Fitting a helical minibinder to a MarR family regulator

The target, a MarR family DNA-binding transcriptional regulator from Thermoactinomycetaceae, posed a problem of mixed chemistry. Its largely helical site set leucines and aromatic rings among charged and polar side chains, so a partner had to cover oily surface without stranding groups that would otherwise bond to water.

Target sequence: MEQLMEFFLKKGLRPFQLDTLMEELEQKLTHSELTTLLFLDYYGELSMSELAQQLGAPLSTLTSMIHRLQKRKLIQREKDLKDRRIYLVKLTADGEGVTQTAKKKINHLFDRVQMALTPQELQQFMSLAVKVAKAIQNESDQPQRNKETKLRNIPIED

Starting minibinder, 63 residues: SPDRLRVLVARLADELEEVYRDAKAQGKSPRAIEILLQMRATYLLLAYLGADPETQEEFRARR

All structures and binding outcomes here were computed, not measured. Each step applied one or more swaps to the baseline, meaning the best binder so far.

1. Consider Arg60Trp + Arg63Ile. Relative to the starting baseline, predicted affinity was sharply lowered. The two binder arginines had hydrogen-bonded to the target backbone, Arg60 at Asp41 and Arg63 at Tyr43, and the variant could not be placed reliably. Losing those long, flexible donors may have mattered, though neither swap could be blamed alone.

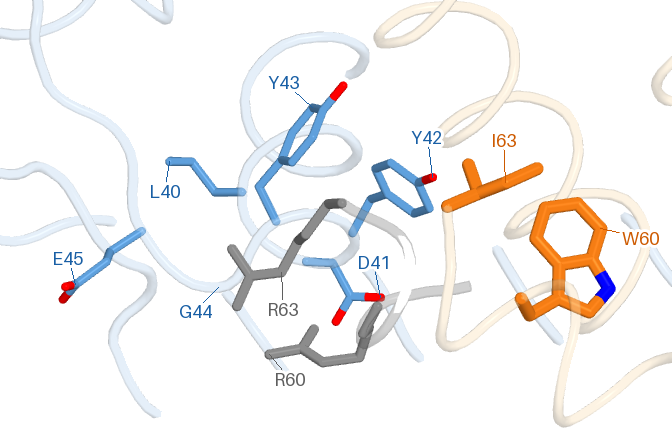
Arg60Trp + Arg63Ile overlaid on the baseline pose near target Asp41, Tyr42 and Tyr43, with old side chains gray, new ones orange and target residues blue. These views use one predicted model apiece and draw its polar contacts as dashes; the text goes by what most predictions agree on, which may be fewer bonds.

2. The Leu44Ile variant was predicted to lose much of its affinity. Leu44, in the binder's second helix, had rested against target Tyr42, and with isoleucine no convincing complex emerged. The two side chains are equally large, which suggested a problem of shape: isoleucine branches closer to the backbone and suits a helix less well.

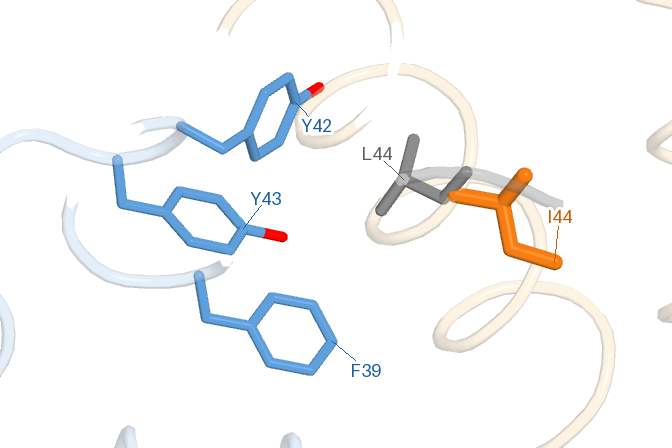
Leu44Ile overlaid on the baseline pose, with target Phe39, Tyr42 and Tyr43.

3. Relative to the baseline, Pro2Leu + Leu45His + Leu49Ile + Arg63Gln made the design a far poorer predicted binder. Binder Leu45 had touched target Leu38 and Phe39, while binder Leu49 had met target Leu38, Lys103 and Ile106. Polar histidine on that oily patch was a plausible culprit, but the variant's placement was too uncertain to separate the four swaps.

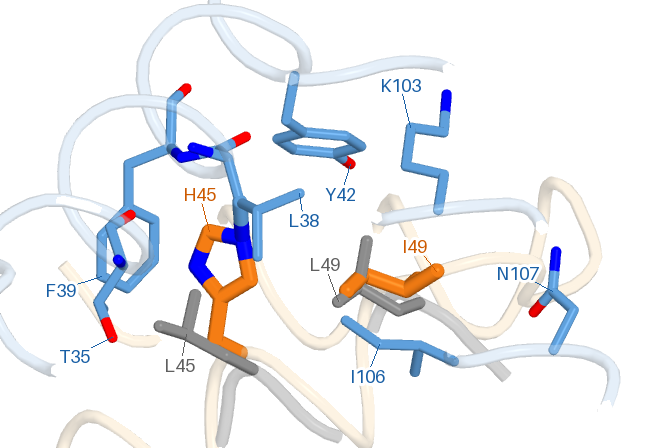
Leu45His and Leu49Ile near target Leu38, Phe39, Lys103 and Ile106.

4. One would have expected the Phe59Met variant, on the computed result, to bind more tightly than the baseline. In the binder's third helix, old and new side chains both lay against target Tyr42. Flexible methionine may have followed that ring's surface better, although the contacts alone did not explain the gain. Met59 was carried forward.

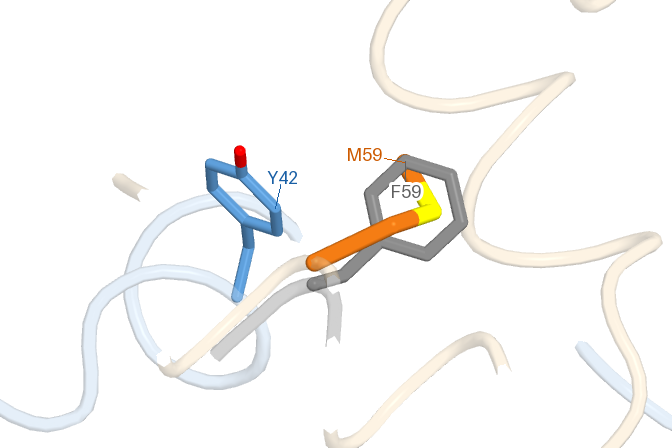
Phe59Met beside target Tyr42.

5. Consider Ala41Met + Arg63His. Modelled affinity fell far below the baseline's. The binder's small Ala41 had sat against target Phe39, and its Arg63 had hydrogen-bonded to the backbone of target Tyr42 and Tyr43. Methionine may have been too bulky or histidine too short, but there was no dependable structure to decide between them.

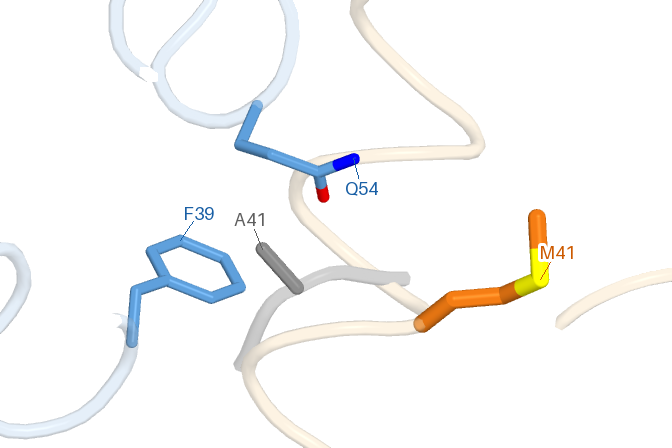
Ala41Met overlaid on the baseline pose, with target Phe39 and Gln54.

6. The Leu12Asn + Leu45Ala + Leu46Asn + Arg60Lys variant was predicted to lose affinity heavily. Binder Leu12 had covered target Met126 and Ala129, Leu45 target Leu38 and Phe39, and Leu46 target Leu13, Ile106 and Phe110. Binder Arg60 had formed a salt bridge with target Asp41. No clear binding mode remained, probably because so much hydrophobic surface was removed at once.

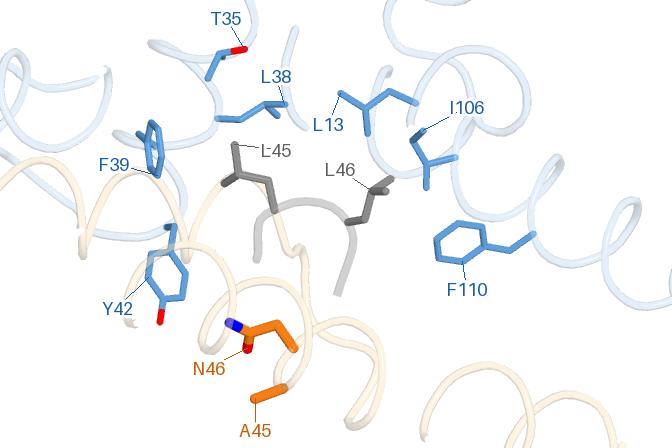
Leu45Ala and Leu46Asn overlaid on the baseline pose, with target Leu38, Phe39, Ile106 and Phe110.

7. Relative to the baseline, Asp22Asn made the design a roughly equivalent binder in the prediction. Both aspartate and its neutral amide counterpart only grazed target Gln137, so the charge at this peripheral spot seemed to matter little. The swap was not kept.

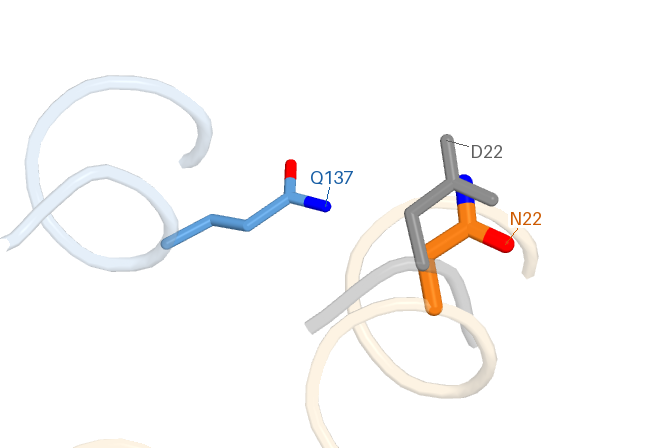
Asp22Asn near target Gln137.

8. The Arg4Pro + Leu8Met variant was expected to bind more tightly than the baseline. Binder Leu8 had touched target Leu122, Gln123 and Met126, and methionine exchanged the Gln123 contact for target Phe125. Binder Arg4 had contacted target Pro119 and made a backbone hydrogen bond to target Gln114, whereas proline only brushed target Gln114 and Leu122. Elsewhere, binder Ile35 reached target Leu9. Methionine's more hydrophobic surroundings may have helped, as may proline's rigidity at the start of a helix. Both swaps joined the baseline.

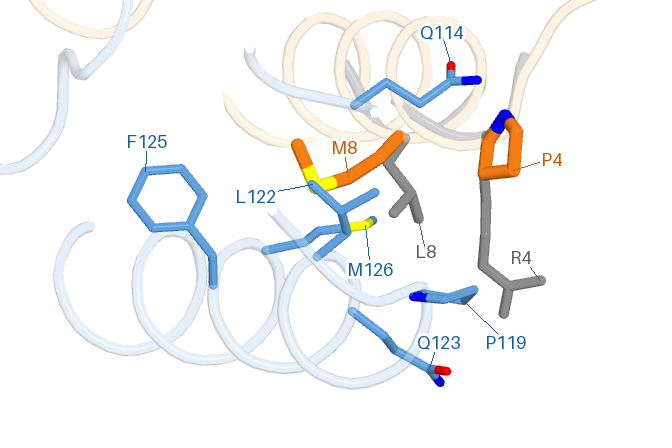
Arg4Pro + Leu8Met with target Gln114, Pro119, Leu122, Phe125 and Met126.

9. Consider Glu34Gln. Predicted affinity was greatly lowered relative to the baseline. Binder Glu34 had formed a salt bridge with target Lys10, and the variant found no well-defined position. Glutamine has nearly the same shape but no charge, which pointed to the lost ion pair as the likely cause.

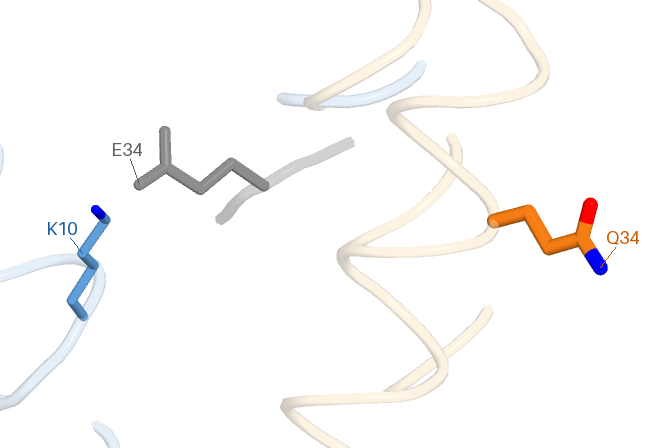
Glu34Gln overlaid on the baseline pose, with target Lys10.

10. The Asp3Gln + Leu36Phe variant suffered a large loss of computed affinity. Binder Asp3 had sat near the similarly charged target Asp111, so neutralizing it looked harmless. Binder Leu36 had nestled among target Ala133, Ile136 and Gln137, where a rigid ring may not have fitted. With the new complex uncertain and neither swap tested alone, that remained a guess.

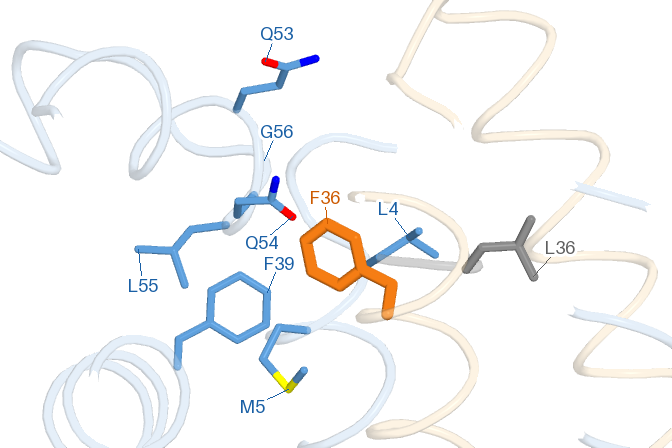
Leu36Phe with target Phe39, Gln53, Gln54 and Leu55.

11. Relative to the baseline, Leu44Gln + Tyr48Gln made the design a much poorer predicted binder. Both original binder residues had leaned on target Tyr42, and Tyr48 had also touched target Lys103 and hydrogen-bonded to target Asp41. The variant lacked a trustworthy fit. Glutamines can form hydrogen bonds, but probably could not replace the nonpolar surface.

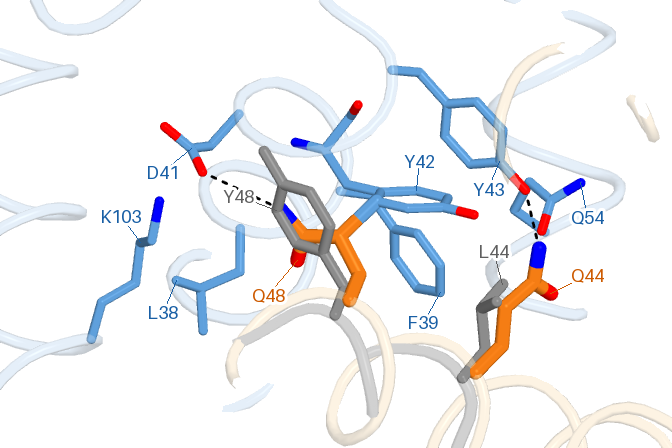
Leu44Gln + Tyr48Gln with target Asp41, Tyr42 and Lys103.

12. One would have expected Leu12Tyr + Ala23Tyr to bind far more weakly than the baseline. Binder Leu12 had fitted against target Met126 and Ala129, while binder Ala23 had only skimmed target Gln137. Either large ring could have crowded that target helix, though the variant's own contacts could not be established.

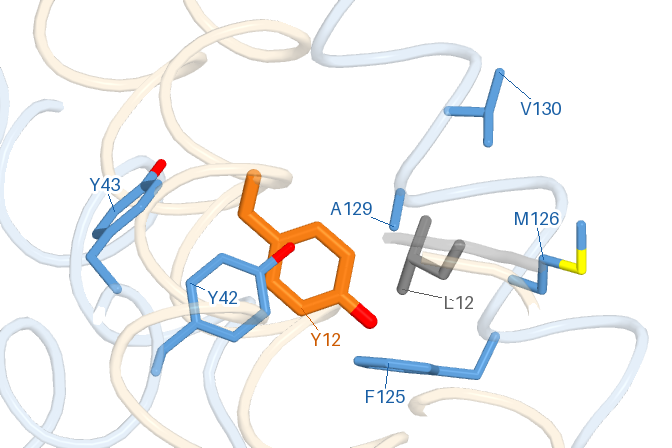
Leu12Tyr overlaid on the baseline pose, with target Phe125, Met126 and Ala129.

13. Consider Leu49Ser. Modelled affinity dropped steeply from the baseline. The binder's leucine had filled the space between target Leu38, Lys103 and Ile106, with its backbone hydrogen-bonded to target Asn107. Small, polar serine presumably left that space empty, and no reliable arrangement emerged.

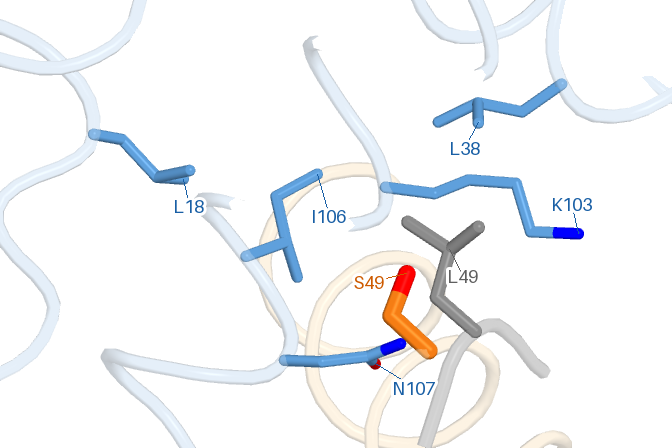
Leu49Ser with target Leu38, Lys103, Ile106 and Asn107.

14. The Ala32Asn + Tyr48Leu variant was predicted to lose a great deal of affinity. Binder Ala32 had made only glancing contact with target Ile136 and Ser140, whereas binder Tyr48 had engaged target Asp41, Tyr42 and Lys103. Leucine lacks both the ring and the hydroxyl, making it the likelier cause, but the poorly defined complex did not clear asparagine.

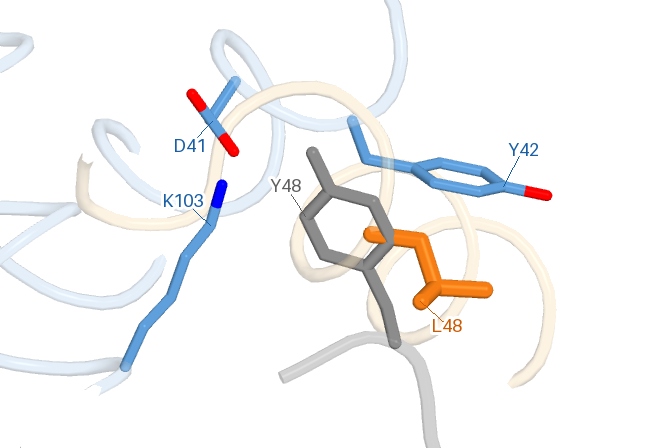
Tyr48Leu overlaid on the baseline pose, with target Asp41, Tyr42 and Lys103.

15. Relative to the baseline, Glu15Arg + Glu17Asp + Leu37Glu + Leu49Ile made the design a better predicted binder. Binder Leu37 had touched target Gly56, and glutamate instead hydrogen-bonded to target Gln53, a possible source of the gain. Binder Ile49 kept leucine's contacts, suggesting that this swap alone had not caused the loss in step 3. Binder Arg15 stayed against target Val130 but brought positive charge near target Lys134, and binder position 17 had no lasting contact before or after. Elsewhere, the binder's Pro4 gained contact with target Gln114, and its Ala23 and Lys28 with target Gln137, while its Arg40 lost hydrogen bonds to target Tyr43 and Gln54. All four swaps were carried forward, their individual effects unknown.

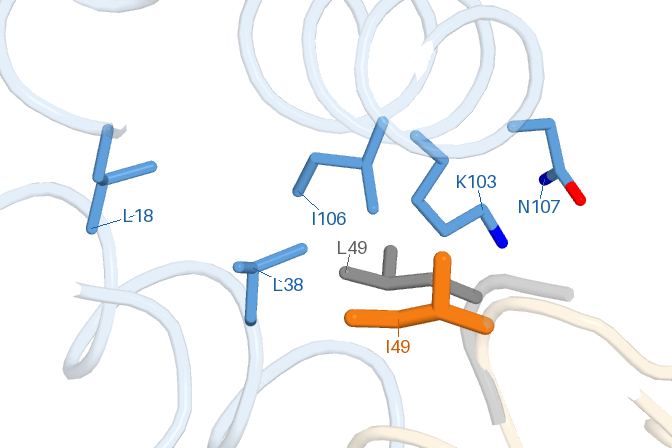
Leu49Ile with target Leu38, Lys103, Ile106 and Asn107.

16. Tried on this baseline, Glu34Gln was expected to leave binding about as tight as before. Binder Glu34 no longer held target Lys10, and neither it nor glutamine made a persistent target contact. The contrast with step 9 suggested that the charge mattered only while it had a partner. Glu34 stayed.

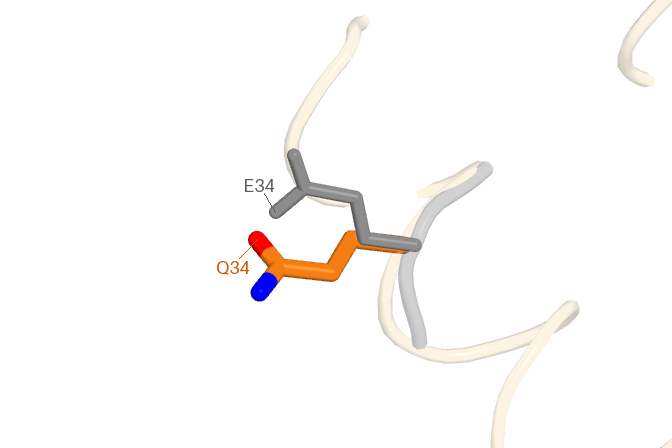
Glu34Gln, with no target residue close enough to be drawn.

17. Consider Val9Leu + Tyr43Phe. Relative to the baseline, predicted affinity was raised. Binder Val9 had by now no consistent target contact, but the longer leucine reached target Phe110, which binder Ile49 also came to touch. Binder Phe43 lay against target Phe125 as tyrosine had, without the hydroxyl. Fuller hydrophobic coverage of these target rings was a reasonable explanation, though the swaps were not tested separately. Both were kept.

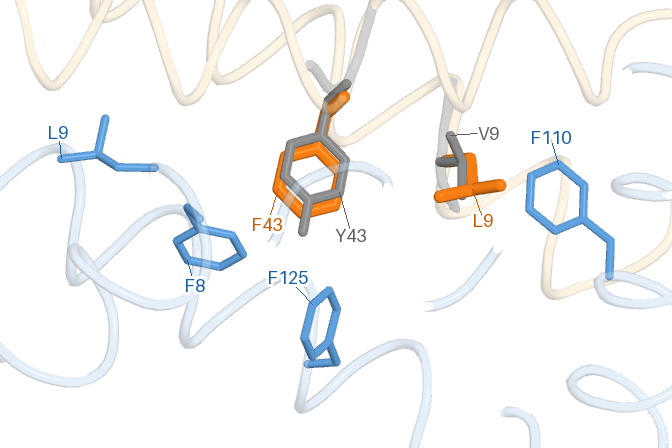
Val9Leu + Tyr43Phe with target Phe8, Leu9, Phe110 and Phe125.

The best design overall came from step 17 and was predicted to bind far better than the start. It carried Arg4Pro + Leu8Met + Val9Leu + Glu15Arg + Glu17Asp + Leu37Glu + Tyr43Phe + Leu49Ile + Phe59Met.

Final sequence: SPDPLRVMLARLADRLDEVYRDAKAQGKSPRAIEILEQMRATFLLLAYIGADPETQEEMRARR

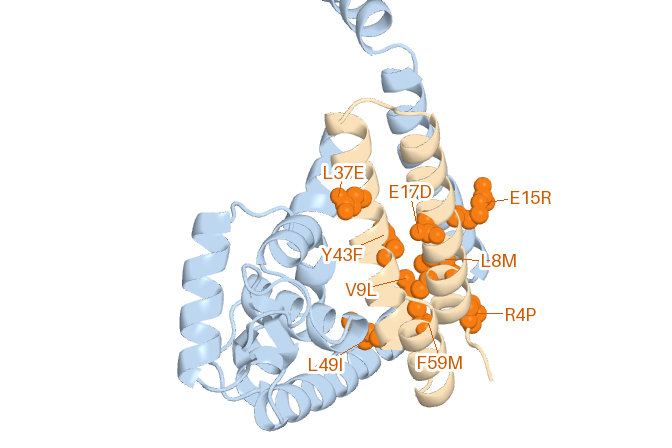
The whole final complex, with the target pale blue, the binder pale orange and side chains that differ from the start as orange spheres.

For this target, the predictions favored a broad, closely fitted hydrophobic face. Binder Leu5, Leu9, Leu46 and Ile49 gathered around target Phe110, and binder Met8, Leu12 and Phe43 around target Phe125. Binder Leu36 met target Ala133 and Ile136, binder Ala41 and Leu45 covered target Phe39, and binder Leu44 and Met59 lay against target Tyr42. Shape appeared to count: position 49 accepted leucine or isoleucine, whereas 44 strongly preferred leucine and 59 preferred methionine to phenylalanine.

Around that face, the favored designs paired polar groups: binder Arg6 with target Asn107 and Asp111, binder Glu37 with target Gln53, binder Tyr48 with target Asp41, and binder Arg63 with the target backbone at Tyr42 and Tyr43. The predictions argued against serine at binder position 49 and against neutralizing Glu34 while it held a salt bridge. More tentatively, since these swaps came in groups, they disfavored extra bulk at binder positions 12, 36 and 41, polar side chains at 12 and 44 to 46, and replacing Tyr48, Arg60 or Arg63.